Antibody Fv variants against an actinomycete DUF4254 protein

A helical tryptophan flanked by arginines marks the binding site on the target, a DUF4254 domain-containing protein from Actinomycetes. Every structure here is a model, and each verdict on binding is a prediction drawn from it rather than a measurement.

Target sequence: MSKTSEREAVMDRLWEEHLRATFPDRLRGAEPAGIEMVLLDAAIAGCVSTWQDNGGYLDNELLRILRKRIADLDQVLPLLTDTEELRYCWRLHRLAVHAADSGARLH

Starting Fv: VH: EVQLVQSGAEVKKPGSSVKVSCKASGYTSTDSFISWVRQAPGQGLEWMGEIDTRTGFPYYAQKFQGRVTITADESTSTAYMELSSLRSEDTAVYYCARLEFEDDILIWYWGQGTLVTVSS VL: NFMLTQPHSVSESPGKTVTISCTRSSGKINPILLQWYQQRPGSAPTTVIYRGNKRPSGVPDRFSGSIDSSSNSASLTISGLKTEDEADYYCQSYDFSSEEWVFGGGTKLTVL

Structure prediction before any mutation:
């Protein structure tokens, strides 16, 4: 099995974990650091869904969007004081970073 | 009480590989990381990498990328760290540590350490 | 990546108070991904502070942690020093951008 196939399999497991996770209720309507958490979550999920549908490809605009949302997560993560919220956003961050890295490799 | 028991000390020649095991027990959560941290004689703690025990996804320190492989076997509650292309500077005590995610707890529980000596 | 800078050594007399600093070199210090470990000679590290200021069960309340965002640093304070506190102490945080845990260089505490 190639290294690319192994990376894709791991990304599929990360995506499955995200889909199984419940969005934390206290983050609904929350805007830590001015960042709307529902929109942040949805934006990253949309990029990863496109990554999966396109066989691991993200165009430059989607990569730019995904990298901006990763920067947004970098601002949010230090502000989270609840372990459930931290774990959710930590998984989301890892998913986003690996999707961005995987998508960039096809350029 | 969370307990991590590591495999015994090893003596290795340069250029070979070592695989250290870490068996966990007494934990209540399956959402955890198992990290590997080494400490050369008289030196500080150095993080090598970890594995997310739920997904099986490993994460490696940039310094060790390409030389370290971290795996886990859920059926035996055991994680493994393999370090290849050993050099004398890899002589260290290798620790495993478990970070559990549950109810506001971000505590590392440490194994007893495994001395790996690399000598010609 | 950032570094966590600690003093190399500190010393103080039994019954007194010592503070060990941990300064983050770049990026904002993370108040909940900030841990302190105690390591006695020949032993594995043990957690004495997690999430910046929390104590695990069994750690005496004379151990306390704090964060000073203005200096971008954390502190471990040990009051009522006992000879058993003589150990190496490490701070730790996480770098989300590189996905790596980072340890401070360690501080040797001598109780005289």

Binder residues are marked HC (heavy chain) or LC (light chain) and numbered sequentially along each chain; unmarked residues belong to the target. The tryptophan is W90, and the arginines are R87, R91 and R94. Each variant is built from and compared with the parent sequence, the best design so far.

(1) LC P31Y, LC I32L and LC F96W replace a proline grazing P78, an isoleucine against T81 and L86, and a phenylalanine on L77 and W90. In this model, the swaps appear to leave binding about the same. LC Y31 finds no stable partner, LC L32 adds L80 and D82, and LC W96 adds L86. These positions seem to tolerate other hydrophobic side chains, but the parent sequence stays.

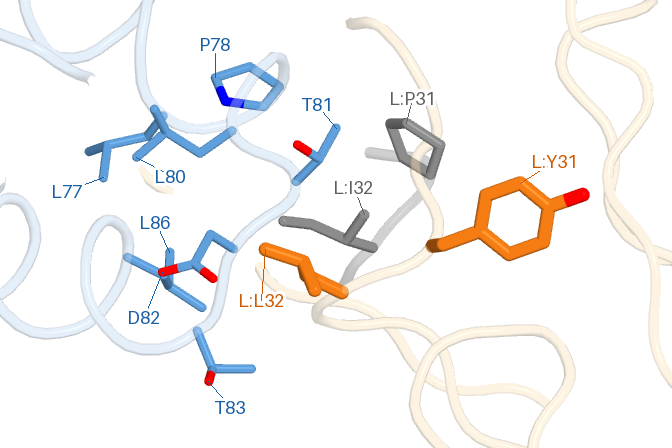
LC I32L and LC P31Y near P78, T81 and L86, with old side chains in gray, new ones in orange and target residues in blue. Throughout, dashed lines are the polar contacts of just the one model drawn; the text follows the consensus of the predictions, so the two can differ.

(2) HC D31R, HC T55I and HC D104A alter residues that respectively form salt bridges with R87 and R91, a backbone hydrogen bond with R13, and a hydrogen bond with T83. The predicted effect on binding is strongly unfavorable. HC R31 pairs with E17 but lies near R91, HC I55 meets V10 and R13, and HC A104 rests on T83. Charge reversal beside the arginines is a likely cause, though it is not tested alone.

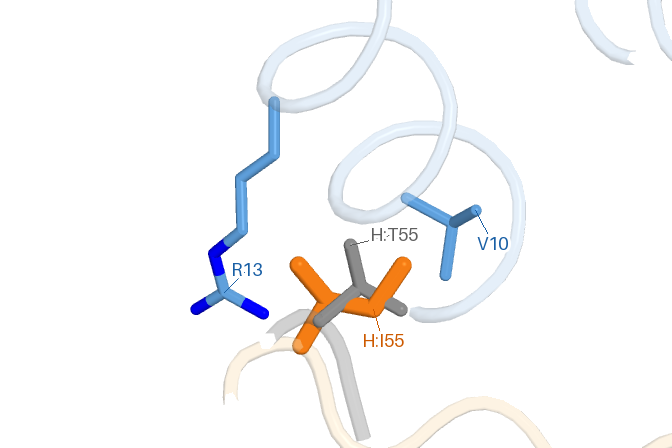
HC T55I beside V10 and R13, with the old binder superimposed on the new pose.

(3) HC Y59D removes a ring lying against R94 and H98, HC D104T changes the hydrogen-bond partner of T83, and LC Y94L removes a tyrosine that contacts W90 and hydrogen-bonds to R94. Predicted affinity is severely compromised. The binder cannot be placed reliably, so its new contacts are unknown. Losing both tyrosines around R94 may be responsible.

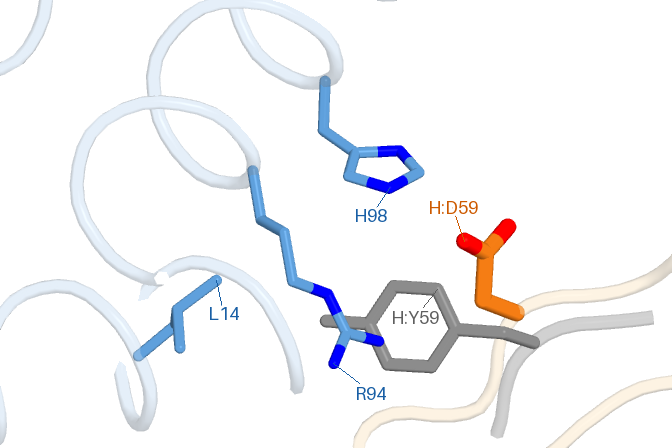
HC Y59D with L14, R94 and H98.

(4) HC F101L exchanges a ring that sits against R87 and W90 for leucine. The model estimates that the swap diminishes binding. HC L101 only grazes R87 and R91 and no longer reaches W90. A flat aromatic face probably fits against arginine and tryptophan better than a shorter, branched chain.

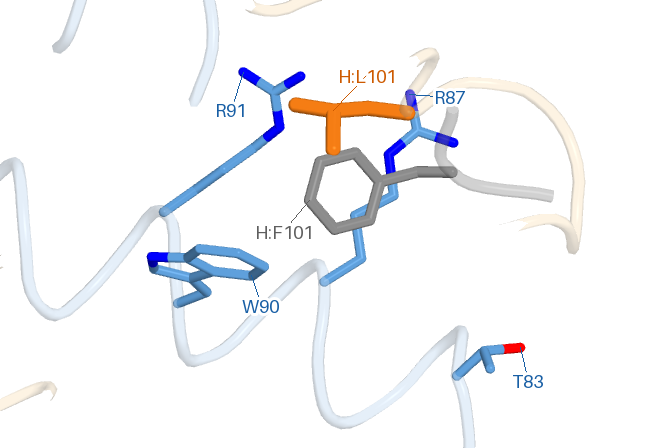
HC F101L with R87, W90 and R91.

(5) HC D31E lengthens the acid bridging R87 and R91, HC Y59S removes the ring on R94 and H98, and LC F96Y adds a hydroxyl to the ring on L77 and W90. Interaction with the target is expected to be disfavored. HC E31 touches R87 but forms a salt bridge only with R91, and it approaches the like-charged E17. HC S59 loses contact, LC Y96 adds P78, and among other shifts LC Y94 loses its bond to R94. Either HC swap could plausibly explain the decline.

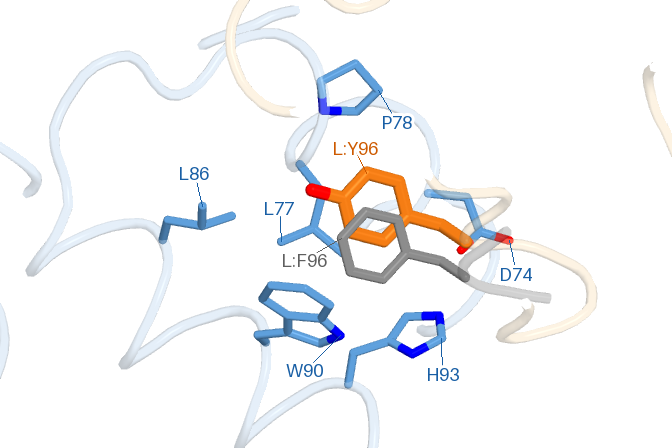
LC F96Y with L77, P78 and W90.

(6) HC T55W and HC D104Y place large rings at positions that hydrogen-bond with R13 and T83, while LC R51T shortens an arginine skimming T81 and T83. The variant is predicted to bind worse. HC W55 keeps the backbone bond and covers R13 and E17, HC Y104 lies on T83 and E84, and LC T51 has no lasting contact. The added bulk may disturb neighbors, since packing is lost between HC R54 and E17 and between HC Y59 and H98.

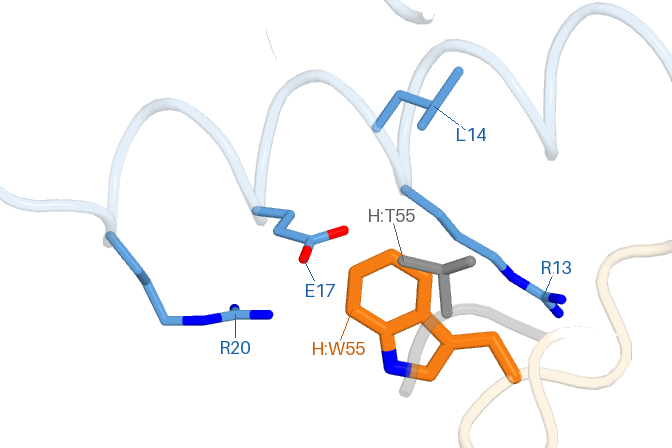
HC T55W with R13, L14 and E17.

(7) HC D52V replaces an aspartate that forms a salt bridge with R87. In this model, the swap appears to leave the binder far worse at binding. HC V52 merely brushes R94, and the bond from HC D104 to T83 disappears, although HC F101 now reaches T83. This single swap suggests that the arginine cluster needs a countercharge here.

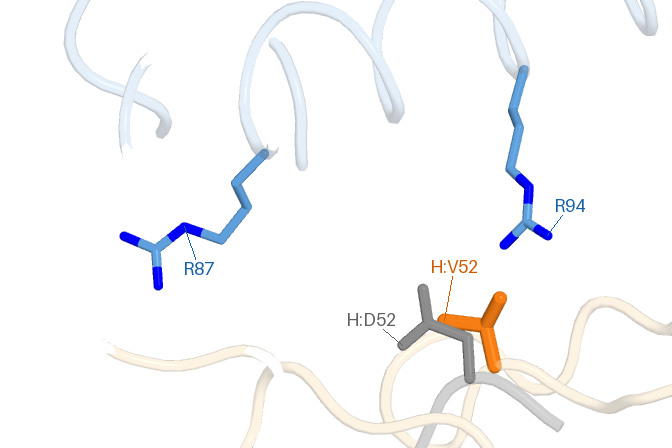
HC D52V with R87 and R94.

(8) HC Y59Q changes the ring on R94 and H98, LC I32Y enlarges the residue on T81 and L86, and LC Y94M replaces the tyrosine serving W90 and R94. The computed effect on binding is strongly unfavorable. HC Q59 keeps both partners, but LC Y32 retains only T81 and LC M94 only W90. Methionine lacks the hydroxyl that bonds to R94, which may contribute, though the three effects cannot be separated.

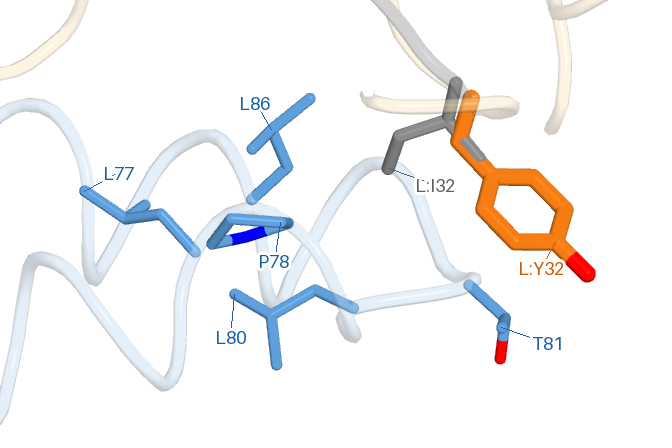
LC I32Y with L80, T81 and L86.

(9) HC I105T alters a loop residue with no persistent target contact. Predicted affinity is essentially unaltered. The threonine also stays clear of the target, which probably explains the tolerance, and the parent sequence is kept.

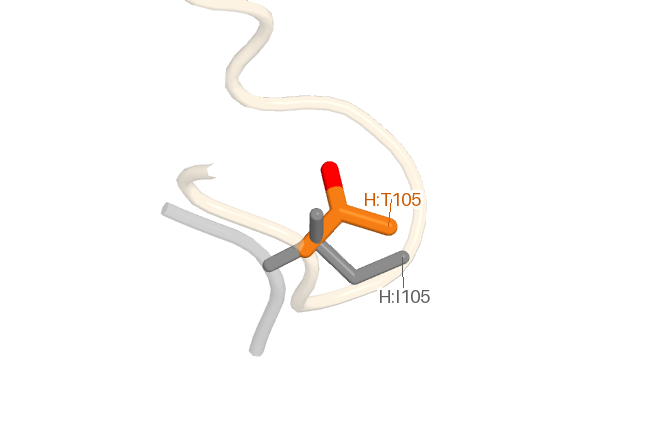
HC I105T, with no target residue near enough to draw.

(10) HC E50Y replaces an acid paired with R94, HC F57T a ring on V10, L14 and H98, and LC N30M an asparagine grazing P78. The model estimates that binding is greatly diminished. No dependable arrangement of the complex emerges. Losing a salt bridge and a hydrophobic contact together is a plausible reason.

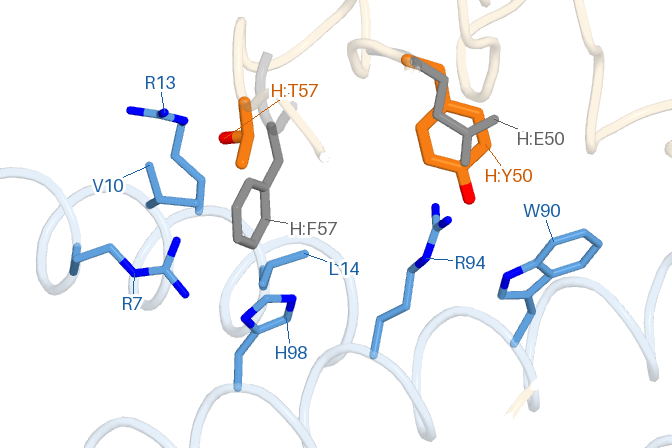
HC F57T and HC E50Y near V10, L14, R94 and H98, with the variant superimposed on the earlier pose.

(11) LC F96E puts an acid in place of the ring on L77 and W90. Interaction with the target is expected to be strongly disfavored. The modelled pose is too uncertain to read, but burying a charge against leucine and tryptophan is probably costly. Despite the site's arginines, this patch appears to need a hydrophobic partner.

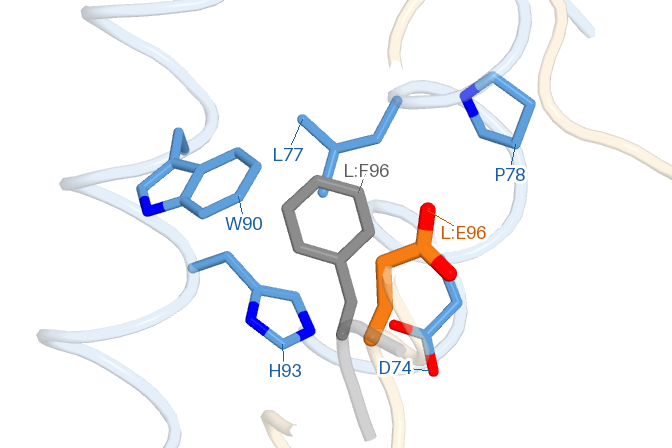
LC F96E with D74, L77 and W90.

(12) LC W101L shrinks a tryptophan that rests against W90. The variant is predicted to bind worse. LC L101 makes no stable contact, and a new hydrogen bond from HC Y59 to H98 does not make up the difference. Leucine seems too short to reach W90.

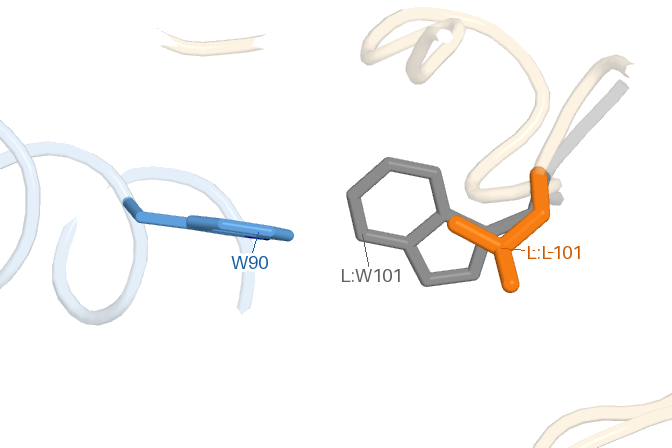
LC W101L with W90.

(13) HC D31P removes the acid bridging R87 and R91, HC D104L replaces the partner of T83, and LC I32V trims the residue on T81 and L86. In this model, the swaps appear to weaken binding. HC P31 disengages, whereas HC L104 reaches T83, L86 and W90, and LC V32 keeps both contacts. The lost salt bridges probably outweigh the added packing.

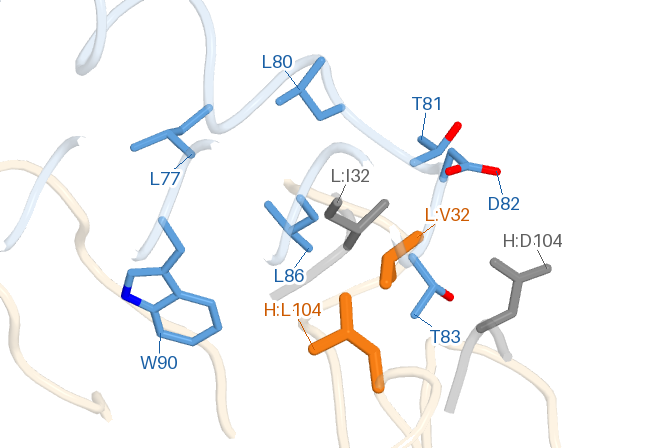
LC I32V and HC D104L with T81, T83, L86 and W90.

(14) HC R54K changes an arginine paired with E17 but close to R91, LC N30D the asparagine grazing P78, and LC F96W the ring on L77 and W90. The predicted effect on binding is favorable, and this variant becomes the parent sequence. HC K54 lies against E17 and R91, LC D30 settles on P78, and LC W96 adds H93. Among other shifts, HC D52 gains a salt bridge with R91 and HC L99 meets W90, while HC F33 leaves R94. Less repulsion near R91 and broader packing may both help. No swap earns sole credit, and LC F96W also occurs in the neutral variant 1.

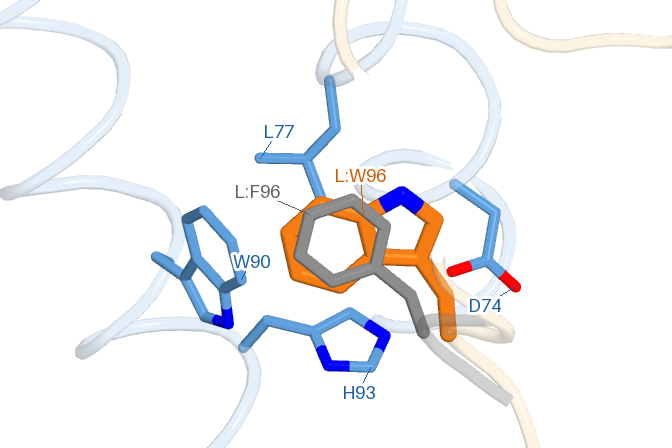
LC F96W with L77, W90 and H93.

(15) HC F57L replaces the ring on V10, L14 and H98 with leucine. Predicted affinity is improved, and the swap joins the parent sequence. HC L57 keeps V10 and L14 and trades H98 for R13, while HC T55 leaves L14. A compact aliphatic chain may fit this largely aliphatic helix face better than a ring.

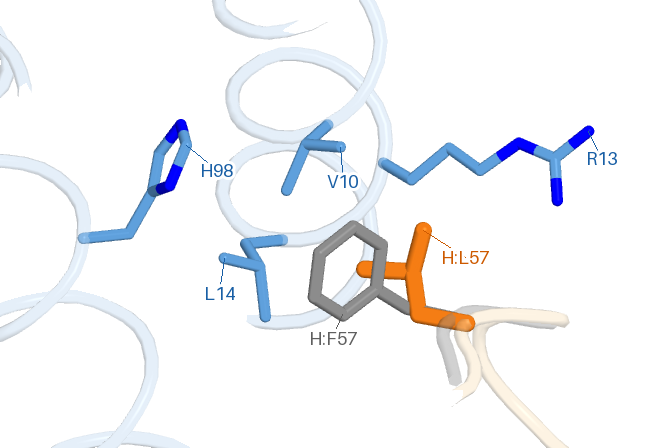
HC F57L with V10, R13, L14 and H98.

(16) HC T55V, HC E102D and HC I107E change a threonine now lying against E17, a glutamate skimming T83 and an isoleucine without a stable partner. The model estimates that binding is diminished. HC V55 still meets E17, neither new acid holds a contact, and HC L106 gains T83. The contacts do not explain the decline.

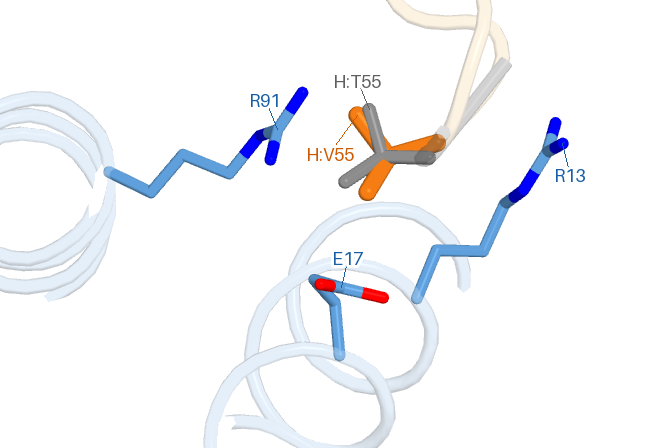
HC T55V with R13, E17 and R91.

(17) HC D31Q neutralizes the acid on R87 and R91, HC F33P removes a ring on W90, and LC W96M replaces the tryptophan on L77, W90 and H93. Interaction with the target is expected to be strongly disfavored. The binder has no trustworthy placement, possibly because charge pairing and aromatic packing are lost at once.

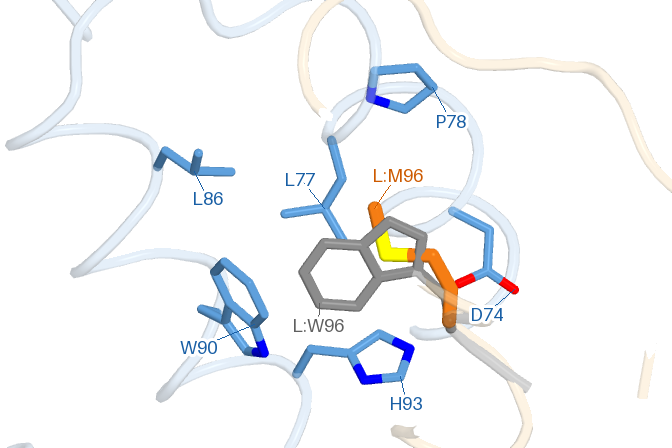
LC W96M near L77, W90 and H93, with the variant superimposed on the earlier pose.

The best design overall is variant 15, which carries HC R54K, HC F57L, LC N30D and LC F96W. It is predicted to bind far better than the starting Fv, and its interface is modelled with confidence.

Final Fv: VH: EVQLVQSGAEVKKPGSSVKVSCKASGYTSTDSFISWVRQAPGQGLEWMGEIDTKTGLPYYAQKFQGRVTITADESTSTAYMELSSLRSEDTAVYYCARLEFEDDILIWYWGQGTLVTVSS VL: NFMLTQPHSVSESPGKTVTISCTRSSGKIDPILLQWYQQRPGSAPTTVIYRGNKRPSGVPDRFSGSIDSSSNSASLTISGLKTEDEADYYCQSYDWSSEEWVFGGGTKLTVL

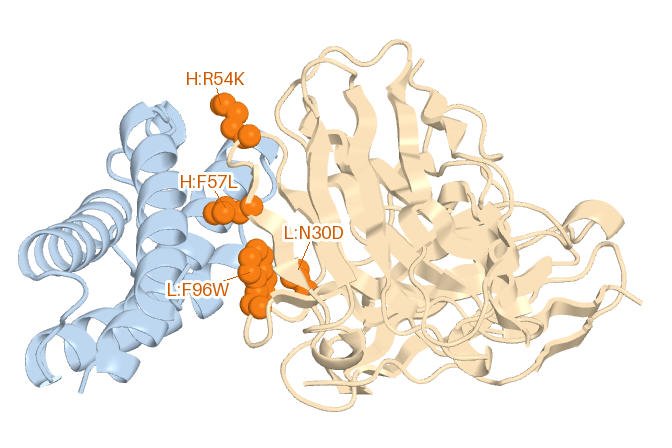
The final complex, with the target in pale blue, the binder in pale orange and side chains that differ from the start as orange spheres.

The predictions favor a binder that surrounds W90 with aromatic rings and meets the neighboring arginines with acids. Single swaps support rings at HC F101 and LC W101, a hydrophobic residue at LC position 96, and an acid at HC D52. The rings of HC F33, HC Y59 and LC Y94 and the acids HC D31 and HC E50 also look worth keeping, though that evidence comes from combined swaps.

Toward the edge of the site, the models prefer leucine to phenylalanine at HC position 57, against V10 and L14. HC K54, which pairs with E17 in the final model, is favored as a set with LC D30 and LC W96. The predictions argue against placing an acid on the L77 and W90 patch, shrinking the rings around W90, or removing the acids that face the arginines.